A binder for this site on a Papaver thioredoxin domain-containing protein must cover exposed aromatic rings and satisfy backbone hydrogen-bonding groups, with charged side chains close by. The target presents Trp51, Asp80, Thr92–Pro95, Gly111 and Val112 on loops, and Gly53, Pro54, Lys56 and Phe57 on a helix. All structures and binding outcomes described here were predicted by computation, and none was measured.

Target sequence: MGAQHSHPYGGQLDHNGSAIQEIHSKHEWRTLLGKTYGSNHLMVVDFTALWCGPCKFFEPTIVEFALKFRDVTFVKIDVDVLPEVANDFNVTAIPAFVMIKEGKEIDKVVGVNKEALEMKIEKHRSQGQQHPLLLQHL

Starting binder, 85 residues: EEEENIVDIIDLKTSLLIAAARMKKESLPLGRPGITNDAAEVKISPDGKTLYIAWRPGQYPKDTLPAPSKEVRKIIKAAKKKLAQ

The two are predicted to dock like this:
């Protein structure tokens, strides 16, 4: 009975950060947000809902990004479960992808736009990645 | 205490459903003559690029996503015809 539930349902939320973390409570959110302090790691929050067709359409792309950008934490929040968090980031249309460093929103993409989201994730993941010449002058 | 509507947001160039929102009916953009629907209020953005379908309570199609439903596709077609006039 129980063994077949361990992989298909939650086994993709492993310790490598390749899975999308689903947050279901304000307590979980505060804990996760607190972990962003004191680091340069990028967190991308996918605001979604069960009634959101474009969110379902875009889901495979977010899974692809989570596997591609293993140095980025991907989080999913249902706006009907955590409306206060969505309101804190002024999320009105979904899907919305809020990019966070050190507990602060640093960028946002609203709606289905794979190119814009990928470009912004690349821009913000590992601050020095895109500027090797700048690092040479240090 | 007004109920909020589910609003589908469509890019008219691609005919793709790109976002959805829950908002009050009075917050919708300006209406357009000649596009009526018993289940929804339908608005086209002033620049003609975005379609908003605000479903009346209980009228939201429970279609299989991610593709637009048949009803949404009919509304898109009507909106494109109006913009071409």
């Amino acid at each position: 009975m129980g063994a077949q539930h361990s992989h298909p349902y939650g086994g993709q939320l492993d310790h490598n950060g390749s899975a999308i973390q689903e947050i279901h409570s304000k307590h979980e959110w505060r804990t996760l947000l607190g972990k962003t302090y004191g680091s340069n790691h990028l967190m991308v929050v996918d605001f979604t809902a069960l009634w959101c067709g474009p969110c379902k359409f875009f889901e495979p792309t977010i899974v692809e990004f989570a596997l591609k950008f293993r140095d980025v934490t991907f989080v999913k929040i249902d706006v009907d479960v955590l409306p206060e968090v969505a309101n804190d980031f002024n999320v009105t249309a979904i899907p919305a992808f809020v990019m966070i460093k050190e507990g602060k929103e640093i960028d946002k993409v609203v709606g289905v736009n794979k190119e814009a989201l990928e470009m912004k994730i690349e821009k913000h993941r590992s601050q020095g990645q895109q500027h090797p010449l700048l690092l040479q002058h240090l | 205490e007004e109920e909020e509507n589910i609003v589908d947001i469509i890019d008219l160039k691609t005919s793709l459903l790109i976002a959805a929102a829950r908002m009050k009916k009075e917050s919708l953009p300006l209406g357009r003559p000649g596009i009526t629907n018993d289940a929804a209020e339908v608005k086209i953005s002033p620049d003609g690029k975005t379609l908003y379908i605000a479903w009346r309570p209980g009228q939201y199609p429970k279609d299989t996503l991610p593709a637009p439903s048949k009803e949404v596709r009919k509304i898109i077609k009507a909106a494109k015809k109006k913009l071409a006039q």

The binder's second strand (including positions 17–22) formed backbone hydrogen bonds from Ile18 to target Val112 and from Ala20 to target Ile94. A binder loop (including positions 60–66) lay against target Trp51 and the helix. Each mutant was made from the working design, the best so far, and compared with it.

## Mutant 1: A21V+R22H

Binder Ala21 touched target Ala93, while Arg22 lay against target Trp51 and formed a salt bridge with Asp80. In comparison to the working design, the mutant showed a large predicted loss of affinity. No reliable complex emerged. Histidine, shorter and mostly neutral, probably could not replace the salt bridge, although valine may have contributed.

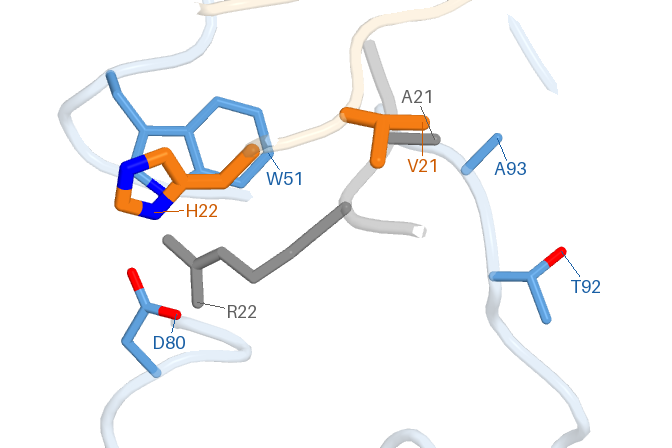
A21V+R22H near target Trp51, Asp80, Thr92 and Ala93, with old side chains gray, new ones orange and target residues blue. In every panel, a dashed line is a polar contact in that particular model; the text counts only contacts that most of the models share.

## Mutant 2: A21F+Y60R

Binder Ala21 touched target Ala93, and Tyr60 hydrogen-bonded to the backbone of target Trp51. The pair was predicted to be favorable for binding and entered the working design. Phe21 and Arg60 kept the same partners. The larger residue at 21 may have buried more nonpolar surface, but neither mutation was tested alone.

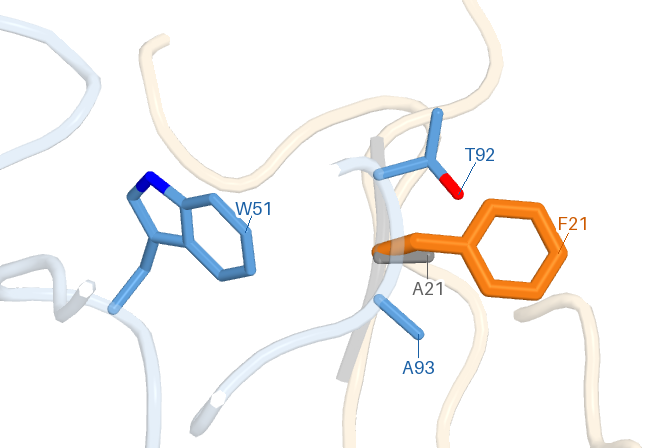
A21F near target Trp51, Thr92 and Ala93.

## Mutant 3: R22F+L65A

Binder Arg22 engaged target Trp51 and Asp80, and Leu65 rested on target Lys56. This variant, set against the working design, was a far weaker binder in the model. Its placement was uncertain. Phenylalanine cannot pair with a carboxylate and alanine offers little surface, so either could have been responsible.

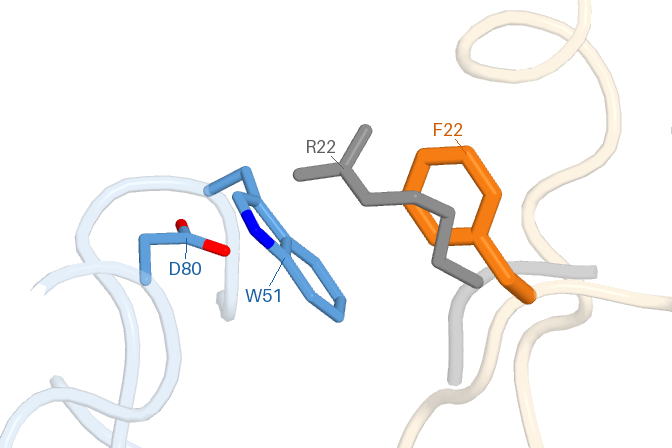
R22F near target Trp51 and Asp80.

## Mutant 4: L17I+F21M

Binder Leu17 only grazed target Pro54, and Phe21 contacted target Ala93. With both mutations, the binder was expected to bind more avidly, and it became the working design. Ile17 now packed against Pro54, while Met21 retained Ala93. Isoleucine suits a strand and flexible methionine may adapt well to a shallow surface, though their contributions were not separated.

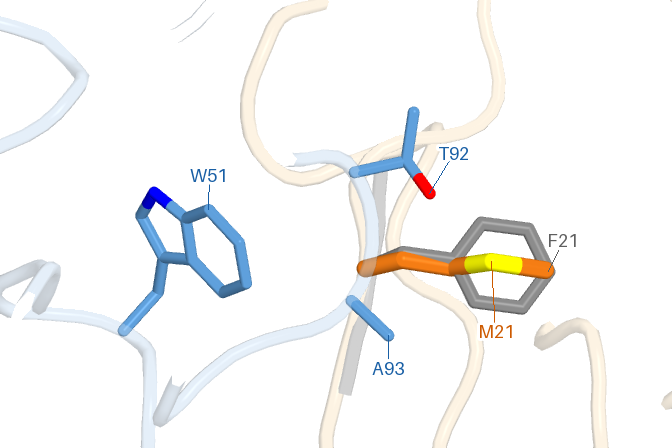
F21M near target Trp51, Thr92 and Ala93.

## Mutant 5: M21V+R22Y

Binder Met21 covered target Ala93, beside Arg22 on target Trp51 and Asp80. With these mutations in place, predicted binding was much weaker than for the working design. No dependable pose was found. The pair removed both a long nonpolar side chain and a positive charge, and either loss may have mattered.

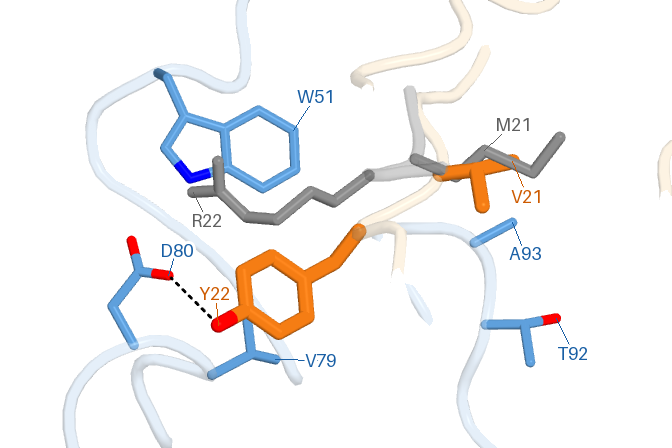
M21V+R22Y near target Trp51, Val79, Asp80, Thr92 and Ala93.

## Mutant 6: R22Y

Here only binder Arg22, the partner of target Trp51 and Asp80, was replaced. The mutant showed a loss of computed affinity relative to the working design. Tyr22 packed against and hydrogen-bonded to both residues, and binder Leu65 gained target Pro54, yet neutral contacts apparently could not match the salt bridge. The milder loss than in mutant 5 suggested that M21V had added harm there.

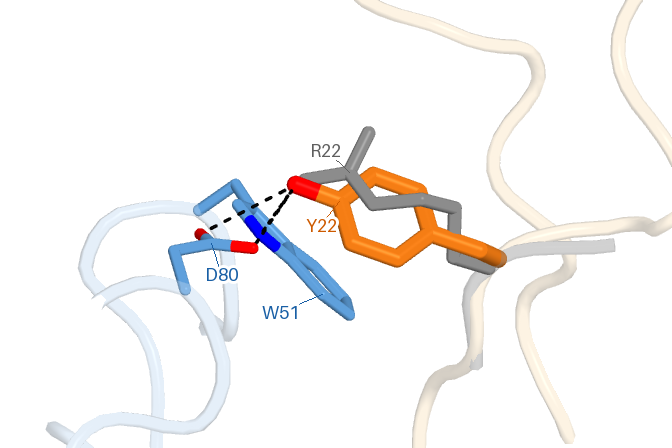
R22Y near target Trp51 and Asp80.

## Mutant 7: M21I+D63Y

Binder Met21 touched target Ala93, and Asp63 formed a salt bridge with target Lys56. The combination was predicted to be strongly unfavorable. Ile21 contacted target Thr92 and Ala93, while Tyr63 moved onto Gly53. The lost ion pair or a poor fit of β-branched isoleucine could have outweighed these contacts.

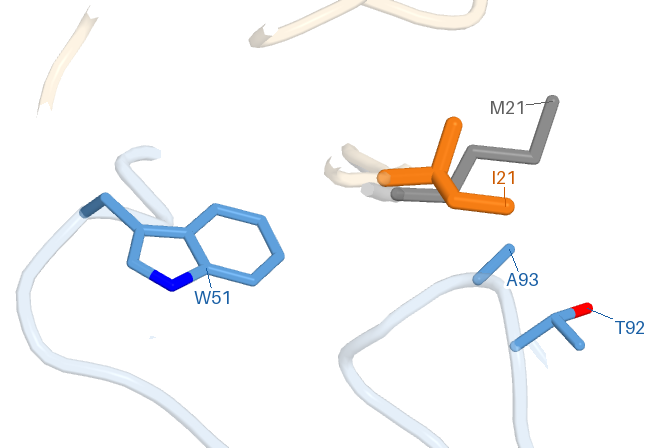
M21I near target Trp51, Thr92 and Ala93.

## Mutant 8: T64K+L65K

Binder Thr64 had no persistent target contact, and Leu65 lay against target Phe57. The variant was modelled as a roughly equivalent binder and was not retained. Lys64 touched target Gly53 but approached the like charge of Lys56, and Lys65 held no stable contact. The new packing may have offset these costs.

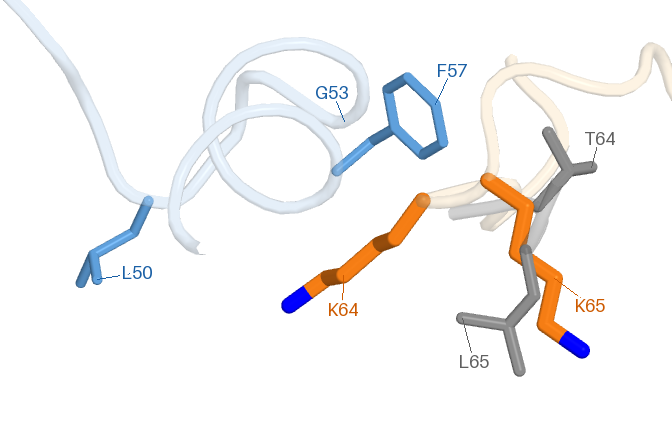
T64K+L65K near target Leu50, Gly53 and Phe57.

## Mutant 9: R60P+L65F

Binder Arg60 hydrogen-bonded to the target's Trp51 backbone, and Leu65 touched target Phe57. With this pair, the binder was predicted to bind less avidly. Phe65 spread over target Gly53, Pro54 and Phe57, but Pro60 made no lasting contact and binder Ile17 left Pro54. Proline cannot donate a hydrogen bond, which plausibly explained part of the loss.

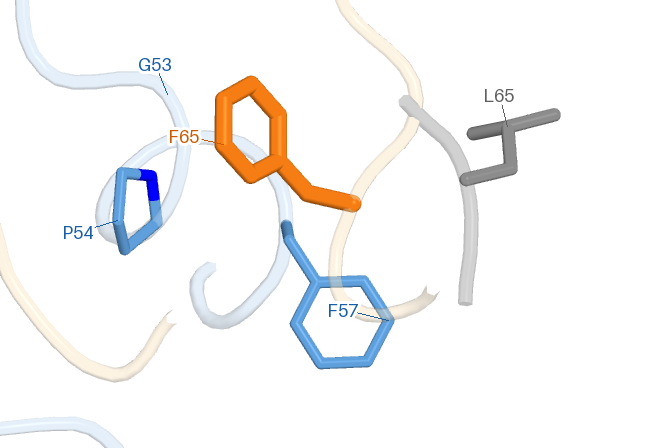
L65F near target Gly53, Pro54 and Phe57, with the old binder superposed on the new pose.

## Mutant 10: A20L+R22M

Binder Ala20 touched target Trp51 and bonded to the Ile94 backbone, while Arg22 engaged Trp51 and Asp80. With both replaced, computed binding was far weaker than for the working design. The complex could not be placed reliably. Leucine may have crowded the backbone pairing, and methionine lacked the charge for Asp80.

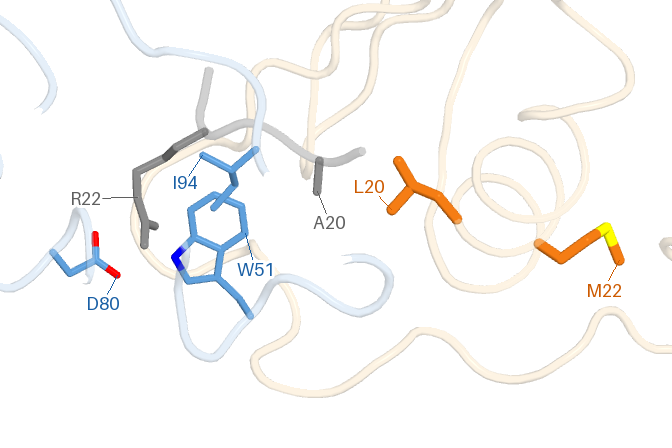
A20L+R22M superposed on the earlier design's pose, near target Trp51, Asp80 and Ile94.

## Mutant 11: A19I+D63E

Binder Ala19 lightly brushed target Pro54, Ala93, Ile94, Pro95 and Gly111, and Asp63 paired with target Lys56. The mutant showed essentially no change in predicted affinity, and the working design stood. Ile19 packed against target Ala93, Val110 and Gly111, and binder Ala20 gained Cys52 and Pro54. Glu63 exchanged the salt bridge for contact with target Gly53, so gains and losses perhaps cancelled.

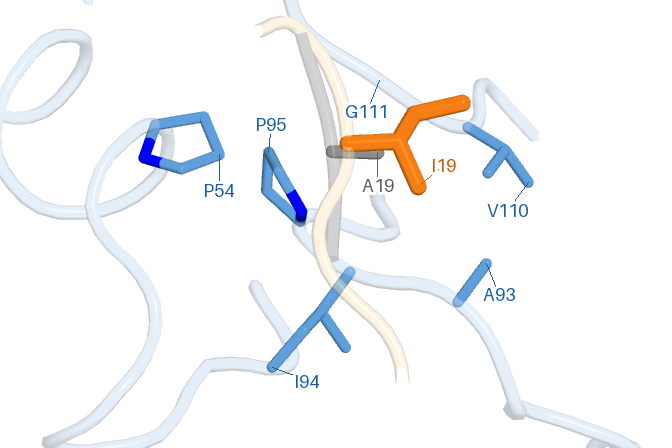
A19I near target Pro54, Ala93, Ile94, Pro95, Val110 and Gly111.

## Mutant 12: P66I

Binder Pro66 rested on target Phe57. Its replacement was computed to be favorable and was carried forward. Ile66 reached both Pro54 and Phe57, and binder Glu3 gained contact with target Trp51. The larger aliphatic side chain probably covered the helix's nonpolar face more fully.

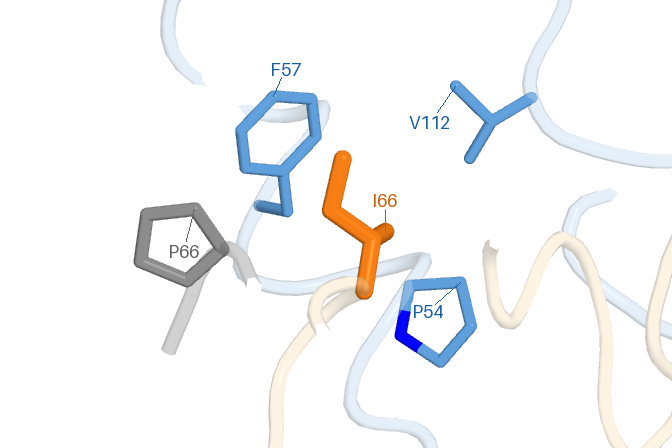
P66I near target Pro54, Phe57 and Val112, with the old binder superposed on the new pose.

## Mutant 13: R22I

Binder Arg22 still contacted target Trp51 and Asp80. Set against the working design, the variant was a much weaker predicted binder. Ile22 kept Trp51 but lost Asp80, and binder Glu3 left Trp51. Nonpolar packing alone seemed insufficient at this position.

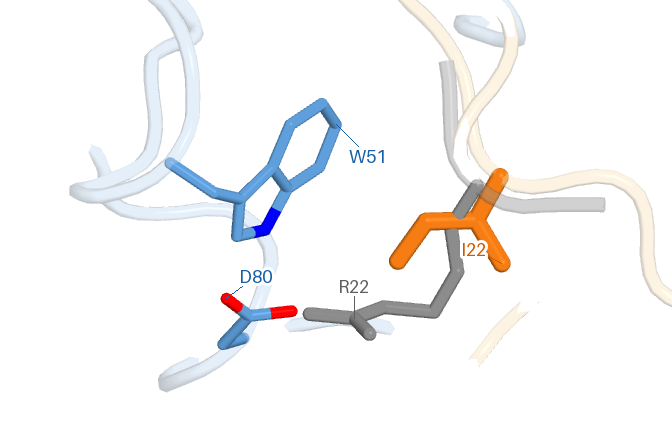
R22I near target Trp51 and Asp80.

## Mutant 14: I17F+A20L

Binder Ile17 packed against target Pro54, and Ala20 engaged target Trp51 and the Ile94 backbone. With these mutations, the binder was expected to bind far less avidly. No trustworthy pose resulted. Both mutants containing A20L behaved this way, suggesting little room at 20, although each carried a second mutation.

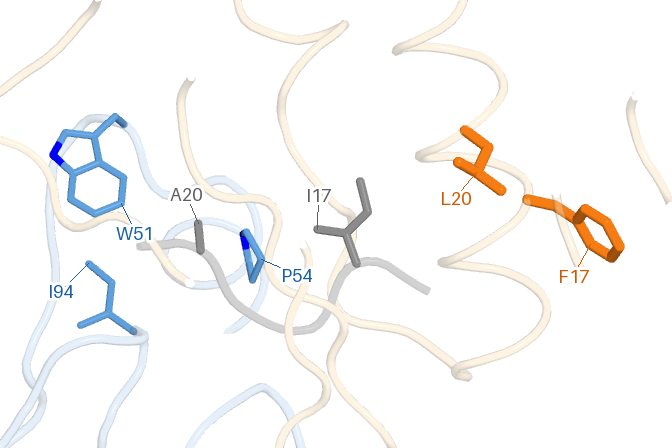
I17F+A20L superposed on the earlier design's pose, near target Trp51, Pro54 and Ile94.

## Mutant 15: M21A+L65V

Binder Met21 touched target Ala93, and Leu65 spanned target Gly53, Lys56 and Phe57. With both shortened, modelled binding was much weaker than for the working design. Ala21 retained Ala93, but Val65 reached only Gly53. Binder Glu3 and Ile66 also lost target Trp51 and Pro54, respectively, consistent with a generally looser interface.

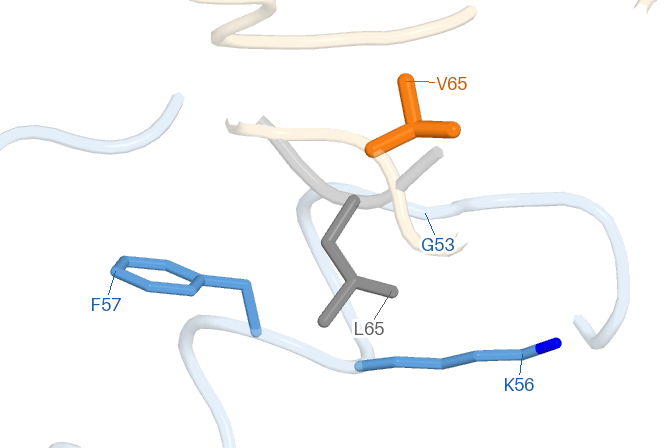
L65V near target Gly53, Lys56 and Phe57.

## Mutant 16: L65W

Binder Leu65 lay across target Gly53, Lys56 and Phe57. In comparison to the working design, the mutant showed a large predicted drop in affinity. Trp65 touched only Phe57, and binder Glu3 lost target Trp51. The rigid indole may have been too bulky to settle against the helix.

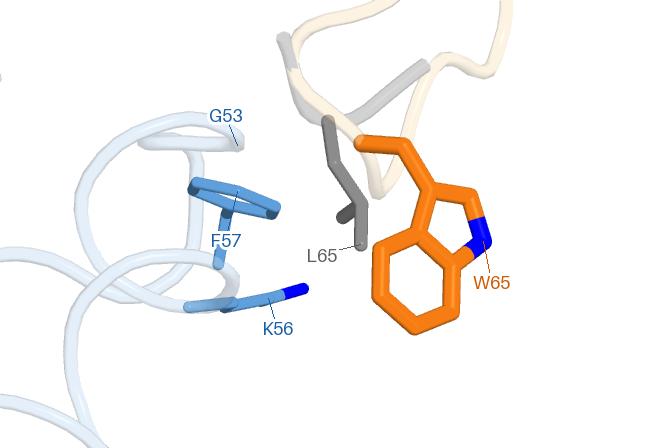
L65W near target Gly53, Lys56 and Phe57.

## Mutant 17: L65V+I66A

Binder Leu65 and Ile66 together covered target Gly53, Pro54, Lys56 and Phe57. The pair was predicted to be unfavorable. Val65 merely skimmed Gly53, Pro54 and Phe57, Ala66 kept only Phe57, and binder Glu3 lost target Trp51. The smaller residues probably left the helix underpacked. The loss was milder than in mutant 15, hinting that M21A had been costly there.

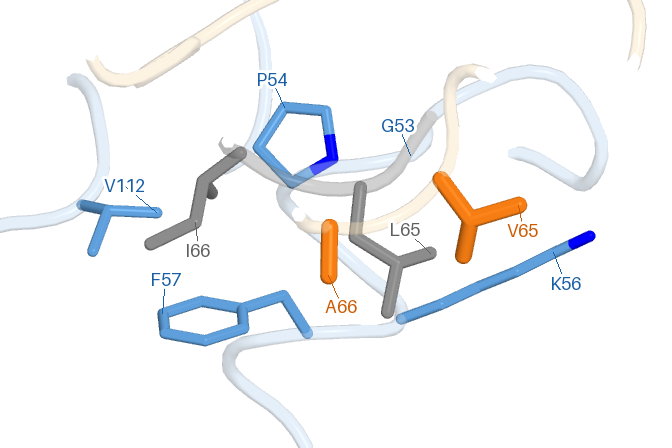
L65V+I66A near target Gly53, Pro54, Lys56, Phe57 and Val112.

## The final design and the target's preferences

The best design was mutant 12, which differed from the start by L17I+A21M+Y60R+P66I. Its interface was modelled with confidence, and its predicted binding was far better than that of the starting binder.

Final sequence: EEEENIVDIIDLKTSLIIAAMRMKKESLPLGRPGITNDAAEVKISPDGKTLYIAWRPGQRPKDTLIAPSKEVRKIIKAAKKKLAQ

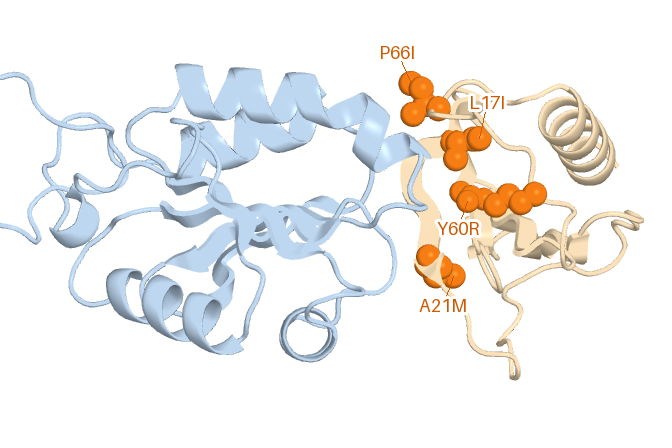
The final complex, with the target pale blue, the binder pale orange and side chains that differ from the start as orange spheres.

The predictions favored a binder strand paired through positions 18 and 20 with the backbone of target Val112 and Ile94. The clearest side-chain preference was for Arg22, which combined packing on target Trp51 with a salt bridge to Asp80. Binder Glu3, Ile6 and the small Ala20 also lay against Trp51, while a hydrogen-bond donor at 60 engaged its backbone. Long, flexible Met21 suited target Ala93, and medium-sized aliphatic residues at 17, 65 and 66 suited the helix around Pro54 and Phe57, although lysine at 65 was tolerated alongside T64K.

The predictions argued against replacing Arg22, placing tryptophan at 65 or shrinking 65 and 66 together. Less certainly, because they were tested only in pairs, they disfavored bulk at 20, short or β-branched residues at 21, and proline at 60.